Substitutions in a minibinder against an Activator of Hsp90 ATPase homologue

The target is the Activator of Hsp90 ATPase homologue 1/2-like C-terminal domain-containing protein from Burkholderiaceae.

Target sequence: MTLQTVRVSKVLPASRDEVFDAWLDPDGMCEWMLPGTVKQCDVMLEPRVGGRFHIFMKSAGADYVHTGEYLVMDRPSKLAFTWLSSRMDQQRTLVTIELFERGEQQCELVLTHERVPADHSARGLGVGWNQMLEKLREHFTRSHNDASARDDIATGNARK

Starting binder sequence: SSSEEEEEAYTRRLFVEMIARRERREARARARGERVPNPPSREELLRQYRIFRREVRAMLRQQ

All structures and outcomes here come from computed predictions of the interface, not from measurements.

1. Glu26Gln/Arg47Leu changes a glutamate that grazes target Gln40 and a helix 2 arginine that forms a salt bridge with target Asp63. In simulations of the complex, the variant is predicted to bind less favorably than the parent sequence, here the starting design, and is dropped. Gln26 stays at the margin, while Leu47 makes no lasting contact. The lost charge pair is the likelier cause, although the substitutions are not tested separately.

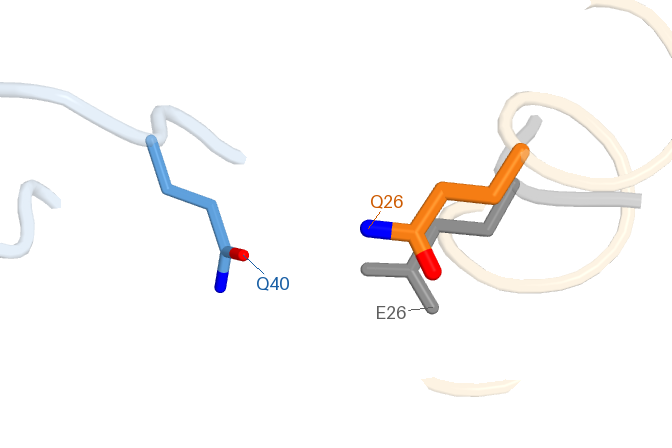
Glu26Gln near target Gln40, with the old side chain gray, the new one orange and the target blue. Only one of the repeated predictions is pictured each time, with dashes for its possible hydrogen bonds; the discussion ignores those that don't recur across predictions.

2. Arg22Tyr/Arg28His/Pro37Ala/Ala58Glu replaces the helix 1 arginines paired with target Asp42 and Asp27, a loop proline near target Gln40, and an alanine against target Gln90. If these substitutions are applied, binding is predicted to drop sharply. The binder can no longer be placed reliably, so its new contacts are unknown. Removing positive charge opposite target Asp42 is one plausible contributor.

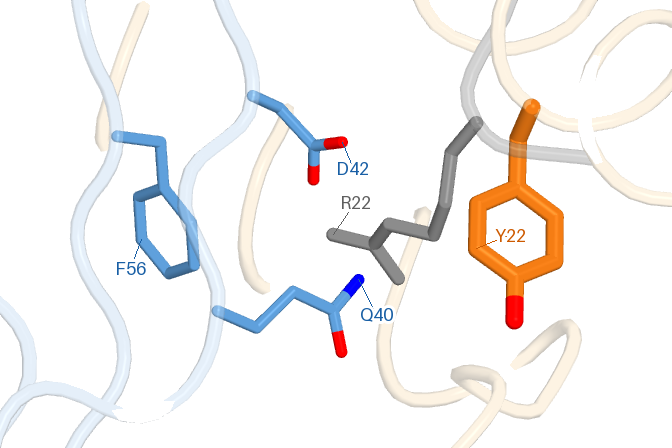
Arg22Tyr with target Gln40, Asp42 and Phe56.

3. Leu14Met/Glu26Leu/Arg28Tyr/Glu44Lys alters a leucine resting on target Met44 and His54, the marginal Glu26, the arginine paired with target Asp27, and a glutamate near the like-charged target Asp63. With these changes, predicted affinity stays about where it was, and the parent sequence is kept. Met14 retains only target His54, and the other new residues make no stable contact. Binder Tyr10 and Met18 gain packing on target His54, and binder Phe15 on target Phe56. The Arg28 salt bridge may be dispensable, or these gains may offset its loss.

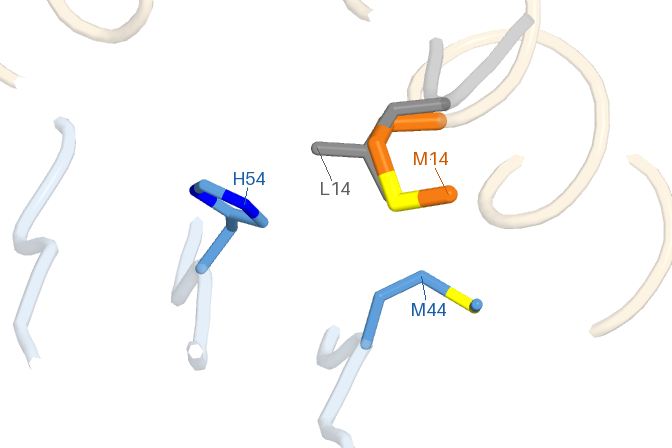
Leu14Met beside target Met44 and His54.

4. Tyr10Arg/Arg47Lys replaces a helix 1 tyrosine that brushes target Arg52 and His54, and shortens the partner of target Asp63. In simulations, the variant is predicted to bind far less favorably than the parent sequence. No dependable binding geometry emerges. An arginine at position 10 would bring positive charge close to target Arg52, so repulsion is a reasonable inference, though Lys47 may also contribute.

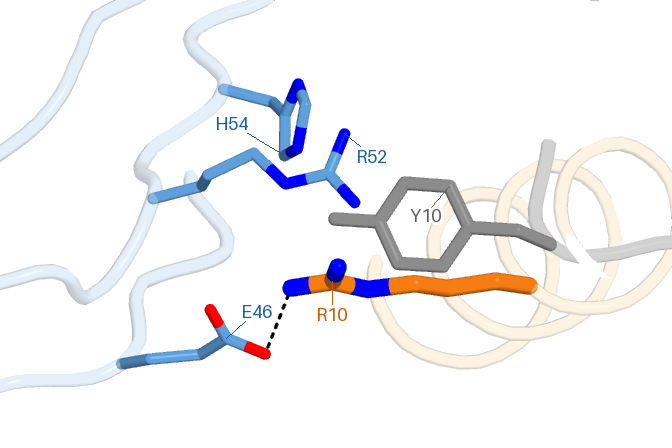
Tyr10Arg with target Glu46, Arg52 and His54.

5. Arg28Val/Phe52Asp changes the arginine bridging to target Asp27 and a helix 2 phenylalanine lying against target His54. With this pair applied, binding is expected to go down steeply. The model finds no convincing placement for the binder. Phe52Asp is the stronger suspect, because it trades an aromatic packing surface for a short, charged group that is costly to bury.

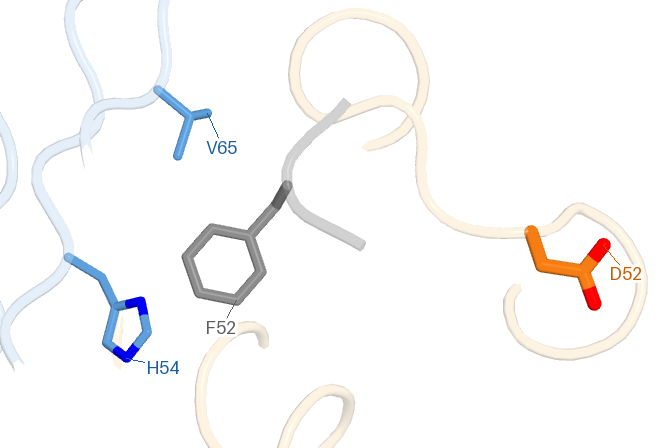
Phe52Asp, laid onto the parent's pose, with target His54 and Val65.

6. Arg22Thr/Arg25Phe replaces the arginines that pair with target Asp42. Arg25 also lies against target Cys30 and hydrogen-bonds to the backbone of target Cys41. With these substitutions, predicted affinity falls a long way, and the arrangement of the complex becomes uncertain. Neither new residue is positive, so the target's aspartate probably loses the partners that help locate helix 1.

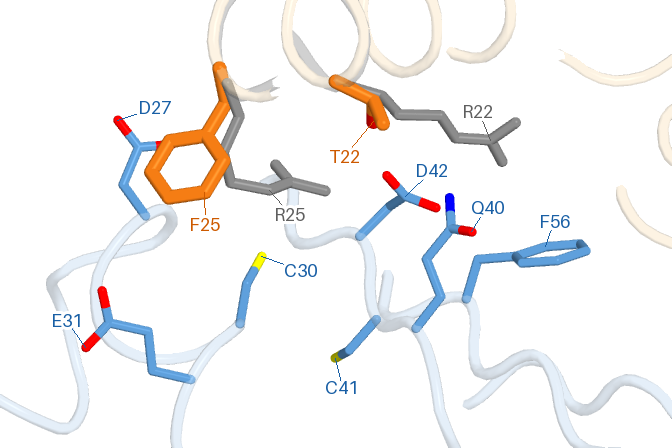
Arg22Thr/Arg25Phe, superimposed on the parent's pose, with target residues including Cys30, Cys41 and Asp42.

7. Glu17Ser/Glu55Gln/Leu60Val/Gln62Leu spans both helices and the tail. Glu17 touches target Met44, Glu55 rests on target Val65 and hydrogen-bonds to target Ser86 and Gln90, Leu60 grazes target Arg52, and Gln62 meets target Leu84 and the Gln90 backbone. The variant is predicted to bind less favorably than the parent sequence. Gln55 exchanges its hydrogen bonding to target Ser86 for the Leu84 backbone, Leu62 packs without a hydrogen bond, and Ser17 and Val60 keep the old contacts. These changes do not single out a cause.

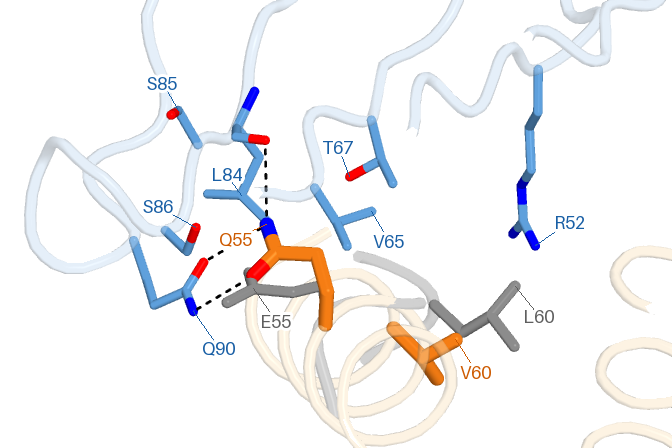
Glu55Gln/Leu60Val with target residues including Arg52, Leu84, Ser86 and Gln90.

8. Ser41Thr/Glu55Val changes a loop serine with no lasting target contact and the helix 2 glutamate that hydrogen-bonds to target Ser86 and Gln90. If both are applied, binding is predicted to go up, and the variant becomes the parent sequence. Thr41 remains off the interface. Val55 gives up the hydrogen bonds and sits against target Val65, Thr67 and Ser86, while binder Ile51 gains contact with target Val65. A compact nonpolar side chain probably suits this patch better than a carboxylate, whose hydrogen bonds may not repay the cost of shedding water.

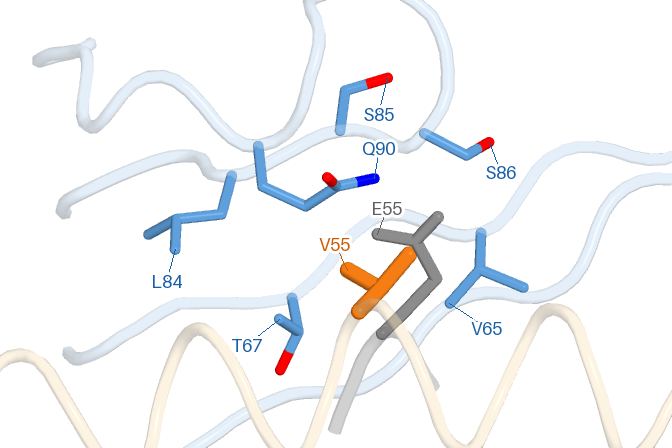
Glu55Val with target residues including Val65, Thr67, Ser86 and Gln90.

9. Met18Val/Arg47Glu/Ile51Leu/Met59Ile alters four interface residues. Met18 covers target Asp42, Met44 and Phe56, Arg47 pairs with target Asp63, Ile51 touches target Val65, and Met59 spans target Arg52, His54, Thr67 and Gly68. With this set, computed affinity falls. Val18 reaches only target Met44, Glu47 disengages, and Ile59 loses target His54, although Leu51 broadens its contacts. The shorter reach of the branched residues at 18 and 59, or the lost salt bridge, could account for the decline.

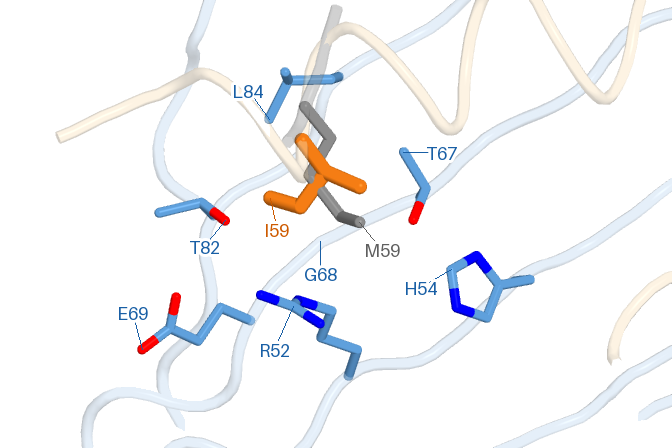
Met59Ile with target residues including Arg52, His54, Thr67 and Gly68.

10. Arg25Lys/Arg47Lys/Gln48Ile/Met59Trp changes arginines paired with target Asp42 and Asp63, a glutamine on target Phe56, and the methionine reaching from target Arg52 to Gly68. In simulations, the variant is predicted to bind much less favorably than the parent sequence. Lys25 keeps its polar contacts but leaves target Cys30, Lys47 loses its salt bridge, and Ile48 stays on target Phe56. Trp59 adds target Glu69 and Leu84 but loses His54. Lysine may be an incomplete stand-in for arginine here, or tryptophan may be too bulky.

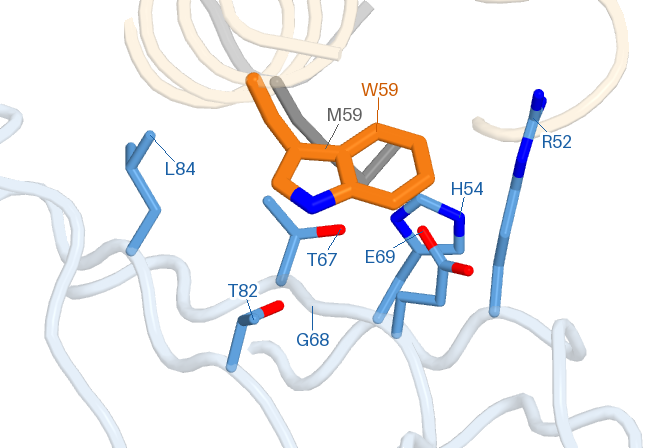
Met59Trp with target residues including Arg52, His54, Glu69 and Leu84.

11. Arg13Asp/Pro40Ala changes a helix 1 arginine and a loop proline, neither in regular contact with the target. If the pair is applied, binding is expected to stay roughly flat, so the parent sequence stands. The new residues also remain clear of the target. Binder Val55 and Met59 lose some packing and binder Tyr10 gains a hydrogen bond to target His54. Even a charge reversal seems tolerable at a position outside the interface.

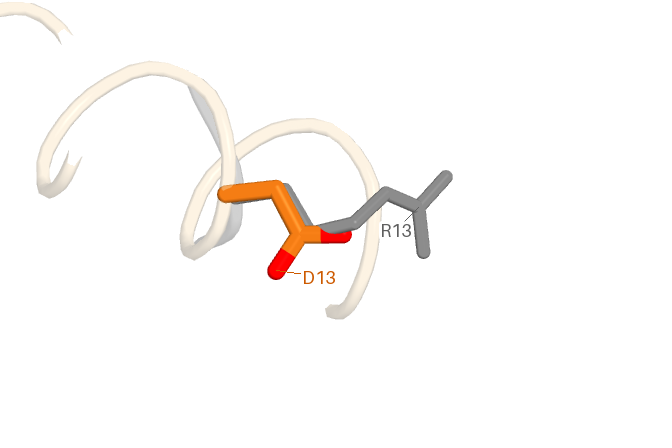
Arg13Asp, with no target residue near enough to be drawn.

12. Leu14Val/Asn38Pro/Gln48Glu/Ile51Leu replaces the leucine on target Met44 and His54, a loop asparagine off the interface, the glutamine on target Phe56, and the isoleucine on target Val65. With these substitutions, predicted affinity rises, and all four enter the parent sequence. Val14 keeps the old contacts and Pro38 adds none. Glu48 stays on target Phe56 and forms a salt bridge with target Lys58, Leu51 reaches target Asp63 as well as Val65, and binder Tyr10 settles against target Arg52 and His54. The new charge pair and packing plausibly outweigh the costs: Glu48 lies near the like-charged target Asp63, binder Arg47 loses its bridge to that residue, and binder Met18 leaves target Phe56.

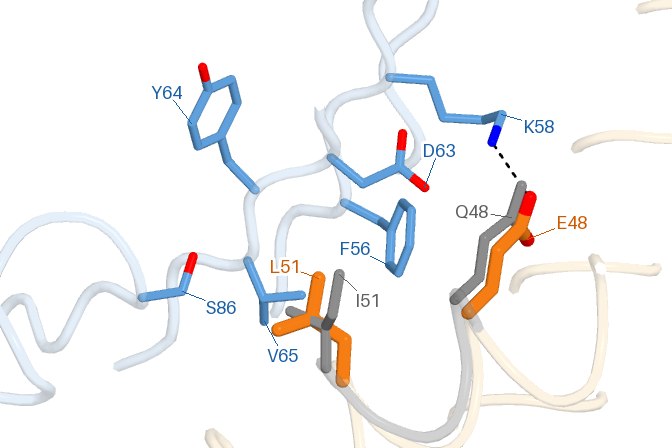
Gln48Glu/Ile51Leu with target residues including Phe56, Lys58, Asp63 and Val65.

13. Glu34Lys/Pro37Leu lies in the loop between the helices, where Glu34 has no stable partner and Pro37 skims target Gln40. In simulations, the variant is predicted to bind about as favorably as the parent sequence and is not adopted. Leu37 now rests against target Gln40, while Lys34 stays free. Extra packing at this edge apparently adds little.

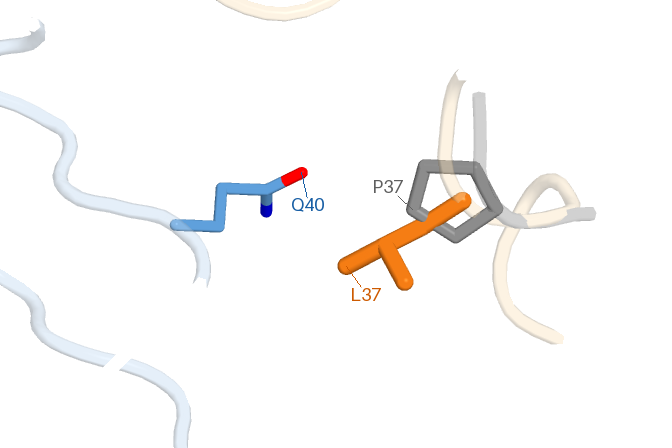
Pro37Leu beside target Gln40.

14. Arg21Lys/Glu26Asp conserves both charges. Arg21 touches target Pro26 and pairs with target Asp27, and Glu26 grazes target Gln40. If these substitutions are made, modelled binding holds about level, and the parent sequence is retained. Lys21 keeps the salt bridge and trades target Pro26 for a hydrogen bond to the backbone of target Val43, while Asp26 remains marginal. Position 21 appears to accept either positive side chain.

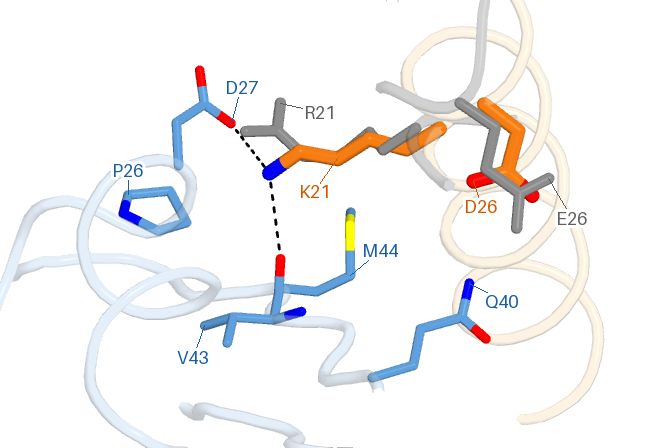
Arg21Lys/Glu26Asp with target Pro26, Asp27, Gln40, Val43 and Met44.

15. Glu17Ala/Glu23Arg replaces two helix 1 glutamates, the first against target Met44 and the second without a lasting contact. With this pair, predicted affinity is essentially unchanged, and neither substitution is kept. Ala17 still touches target Met44, and Arg23 finds no partner. The contact at position 17 probably needs only the part of the side chain nearest the backbone.

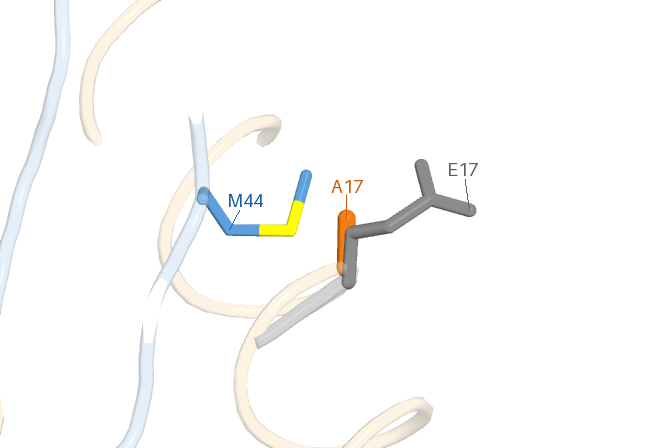
Glu17Ala beside target Met44.

16. Val14Leu/Val55Glu restores two starting residues, replacing the valine on target Met44 and His54 and the valine on target Val65 and Ser86. In the modelled complex, the variant is predicted to bind less favorably than the parent sequence. Both positions keep their packing partners and Glu55 adds a hydrogen bond to target Gln90, but binder Tyr10 and Met18 no longer pack against target His54. The result fits a penalty for partly burying a charge at 55, though the larger Leu14 may also displace its neighbors.

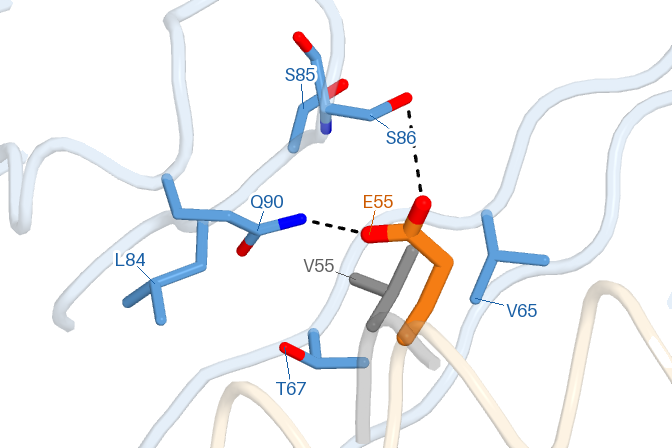
Val55Glu with target residues including Val65, Ser86 and Gln90.

17. Tyr10Arg/Leu51Arg/Arg54Tyr/Leu60Ala changes the tyrosine on target Arg52 and His54, the leucine on target Asp63 and Val65, an arginine brushing target Gln90, and the leucine on target Arg52. If all four are applied, binding is predicted to go down. Arg10 sits near the like-charged target Arg52, Arg51 loses target Val65, and Ala60 falls out of contact. Repulsion and lost nonpolar packing probably outweigh the contact of Tyr54 with target Gln90 and a new salt bridge from binder Glu7 to target Arg52.

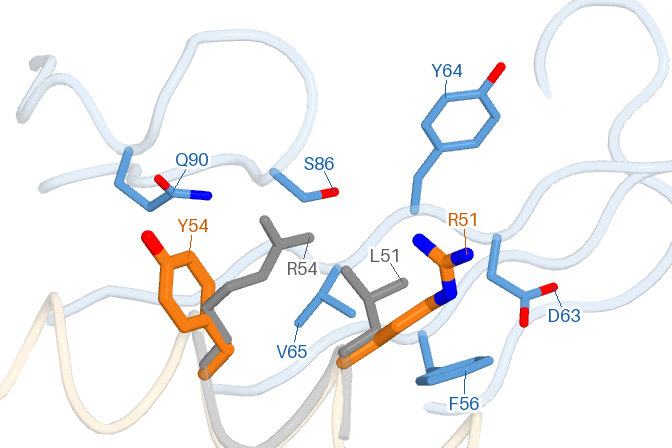
Leu51Arg/Arg54Tyr with target residues including Asp63, Val65 and Gln90.

18. Glu17Ala/Pro37Leu combines two earlier substitutions, at the glutamate on target Met44 and the proline near target Gln40. With both, computed affinity stays close to where it was, and the parent sequence is unchanged. Ala17 holds target Met44, and Leu37 lies against target Lys39 and Gln40. Added loop contact again seems to bring little benefit.

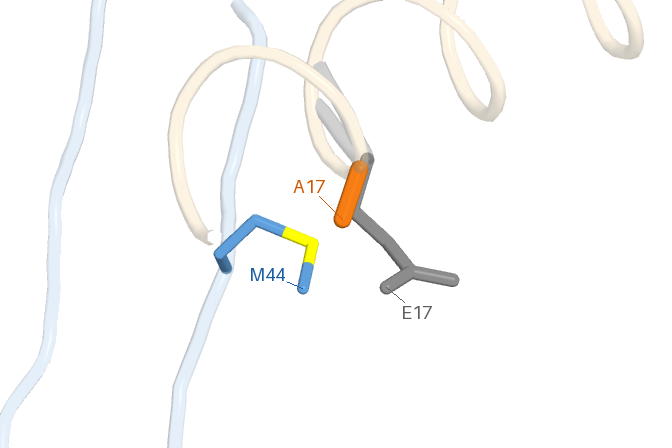
Glu17Ala with target Met44.

19. Val14Leu/Glu48Gln/Leu51Ile/Val55Glu reverts the valine on target Met44 and His54, the glutamate paired with target Lys58, and the leucine and valine that share target Val65. In simulations, the variant is predicted to bind far less favorably than the parent sequence. Gln48 loses the salt bridge, Ile51 only skims target Asp63 and Val65, Leu14 keeps its partners, and Glu55 regains hydrogen bonds to target Ser86 and Gln90. The predicted loss exceeds that of Val14Leu/Val55Glu alone, which suggests that Glu48, Leu51 or both contribute.

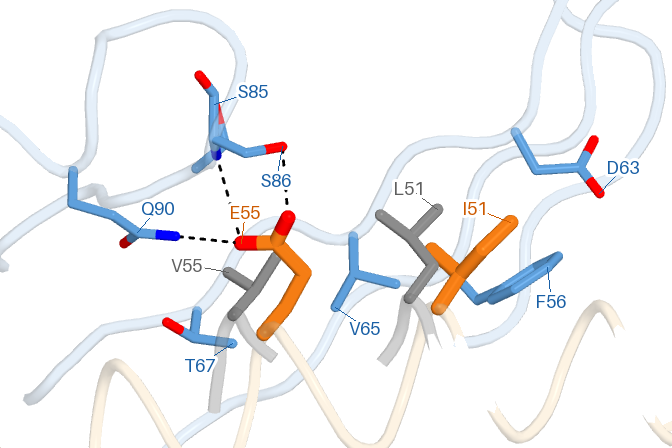
Leu51Ile/Val55Glu with target residues including Asp63, Val65, Ser86 and Gln90.

The best design is variant 12, which differs from the start by Leu14Val/Asn38Pro/Ser41Thr/Gln48Glu/Ile51Leu/Glu55Val. It is predicted to bind far more favorably than the starting design, and its interface is modelled with confidence.

Final binder sequence: SSSEEEEEAYTRRVFVEMIARRERREARARARGERVPPPPTREELLREYRLFRRVVRAMLRQQ

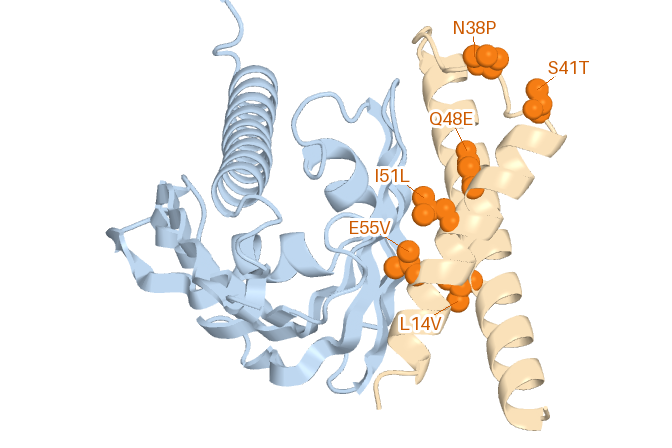
The final complex, with the target pale blue, the binder pale orange and the side chains that differ from the start as orange spheres.

On helix 1, the predictions favor positive side chains facing the target's aspartates: arginine or lysine at 21 for target Asp27, and arginines at 22 and 25 for target Asp42. Binder Tyr10, Val14 and Met18 supply aromatic and nonpolar packing across target Met44, Arg52 and His54. On helix 2, the predictions favor glutamate at 48 opposite target Lys58, followed by a nonpolar face of Leu51, Phe52, Val55, Val56, Ala58, Met59 and Leu60 over the target's sheet around His54, Val65 and Thr67.

Changes at binder positions 13, 17, 23, 26, 34, 37 and 40 appear tolerable but show no predicted gain. Because substitutions come in groups, individual roles remain inferences. The predictions disfavor variants that remove the arginines at target Asp42, replace binder Arg47 or Met59, put a positive charge at position 10 beside target Arg52, or introduce charge into the nonpolar face at 51, 52 or 55, even where it brings extra hydrogen bonds.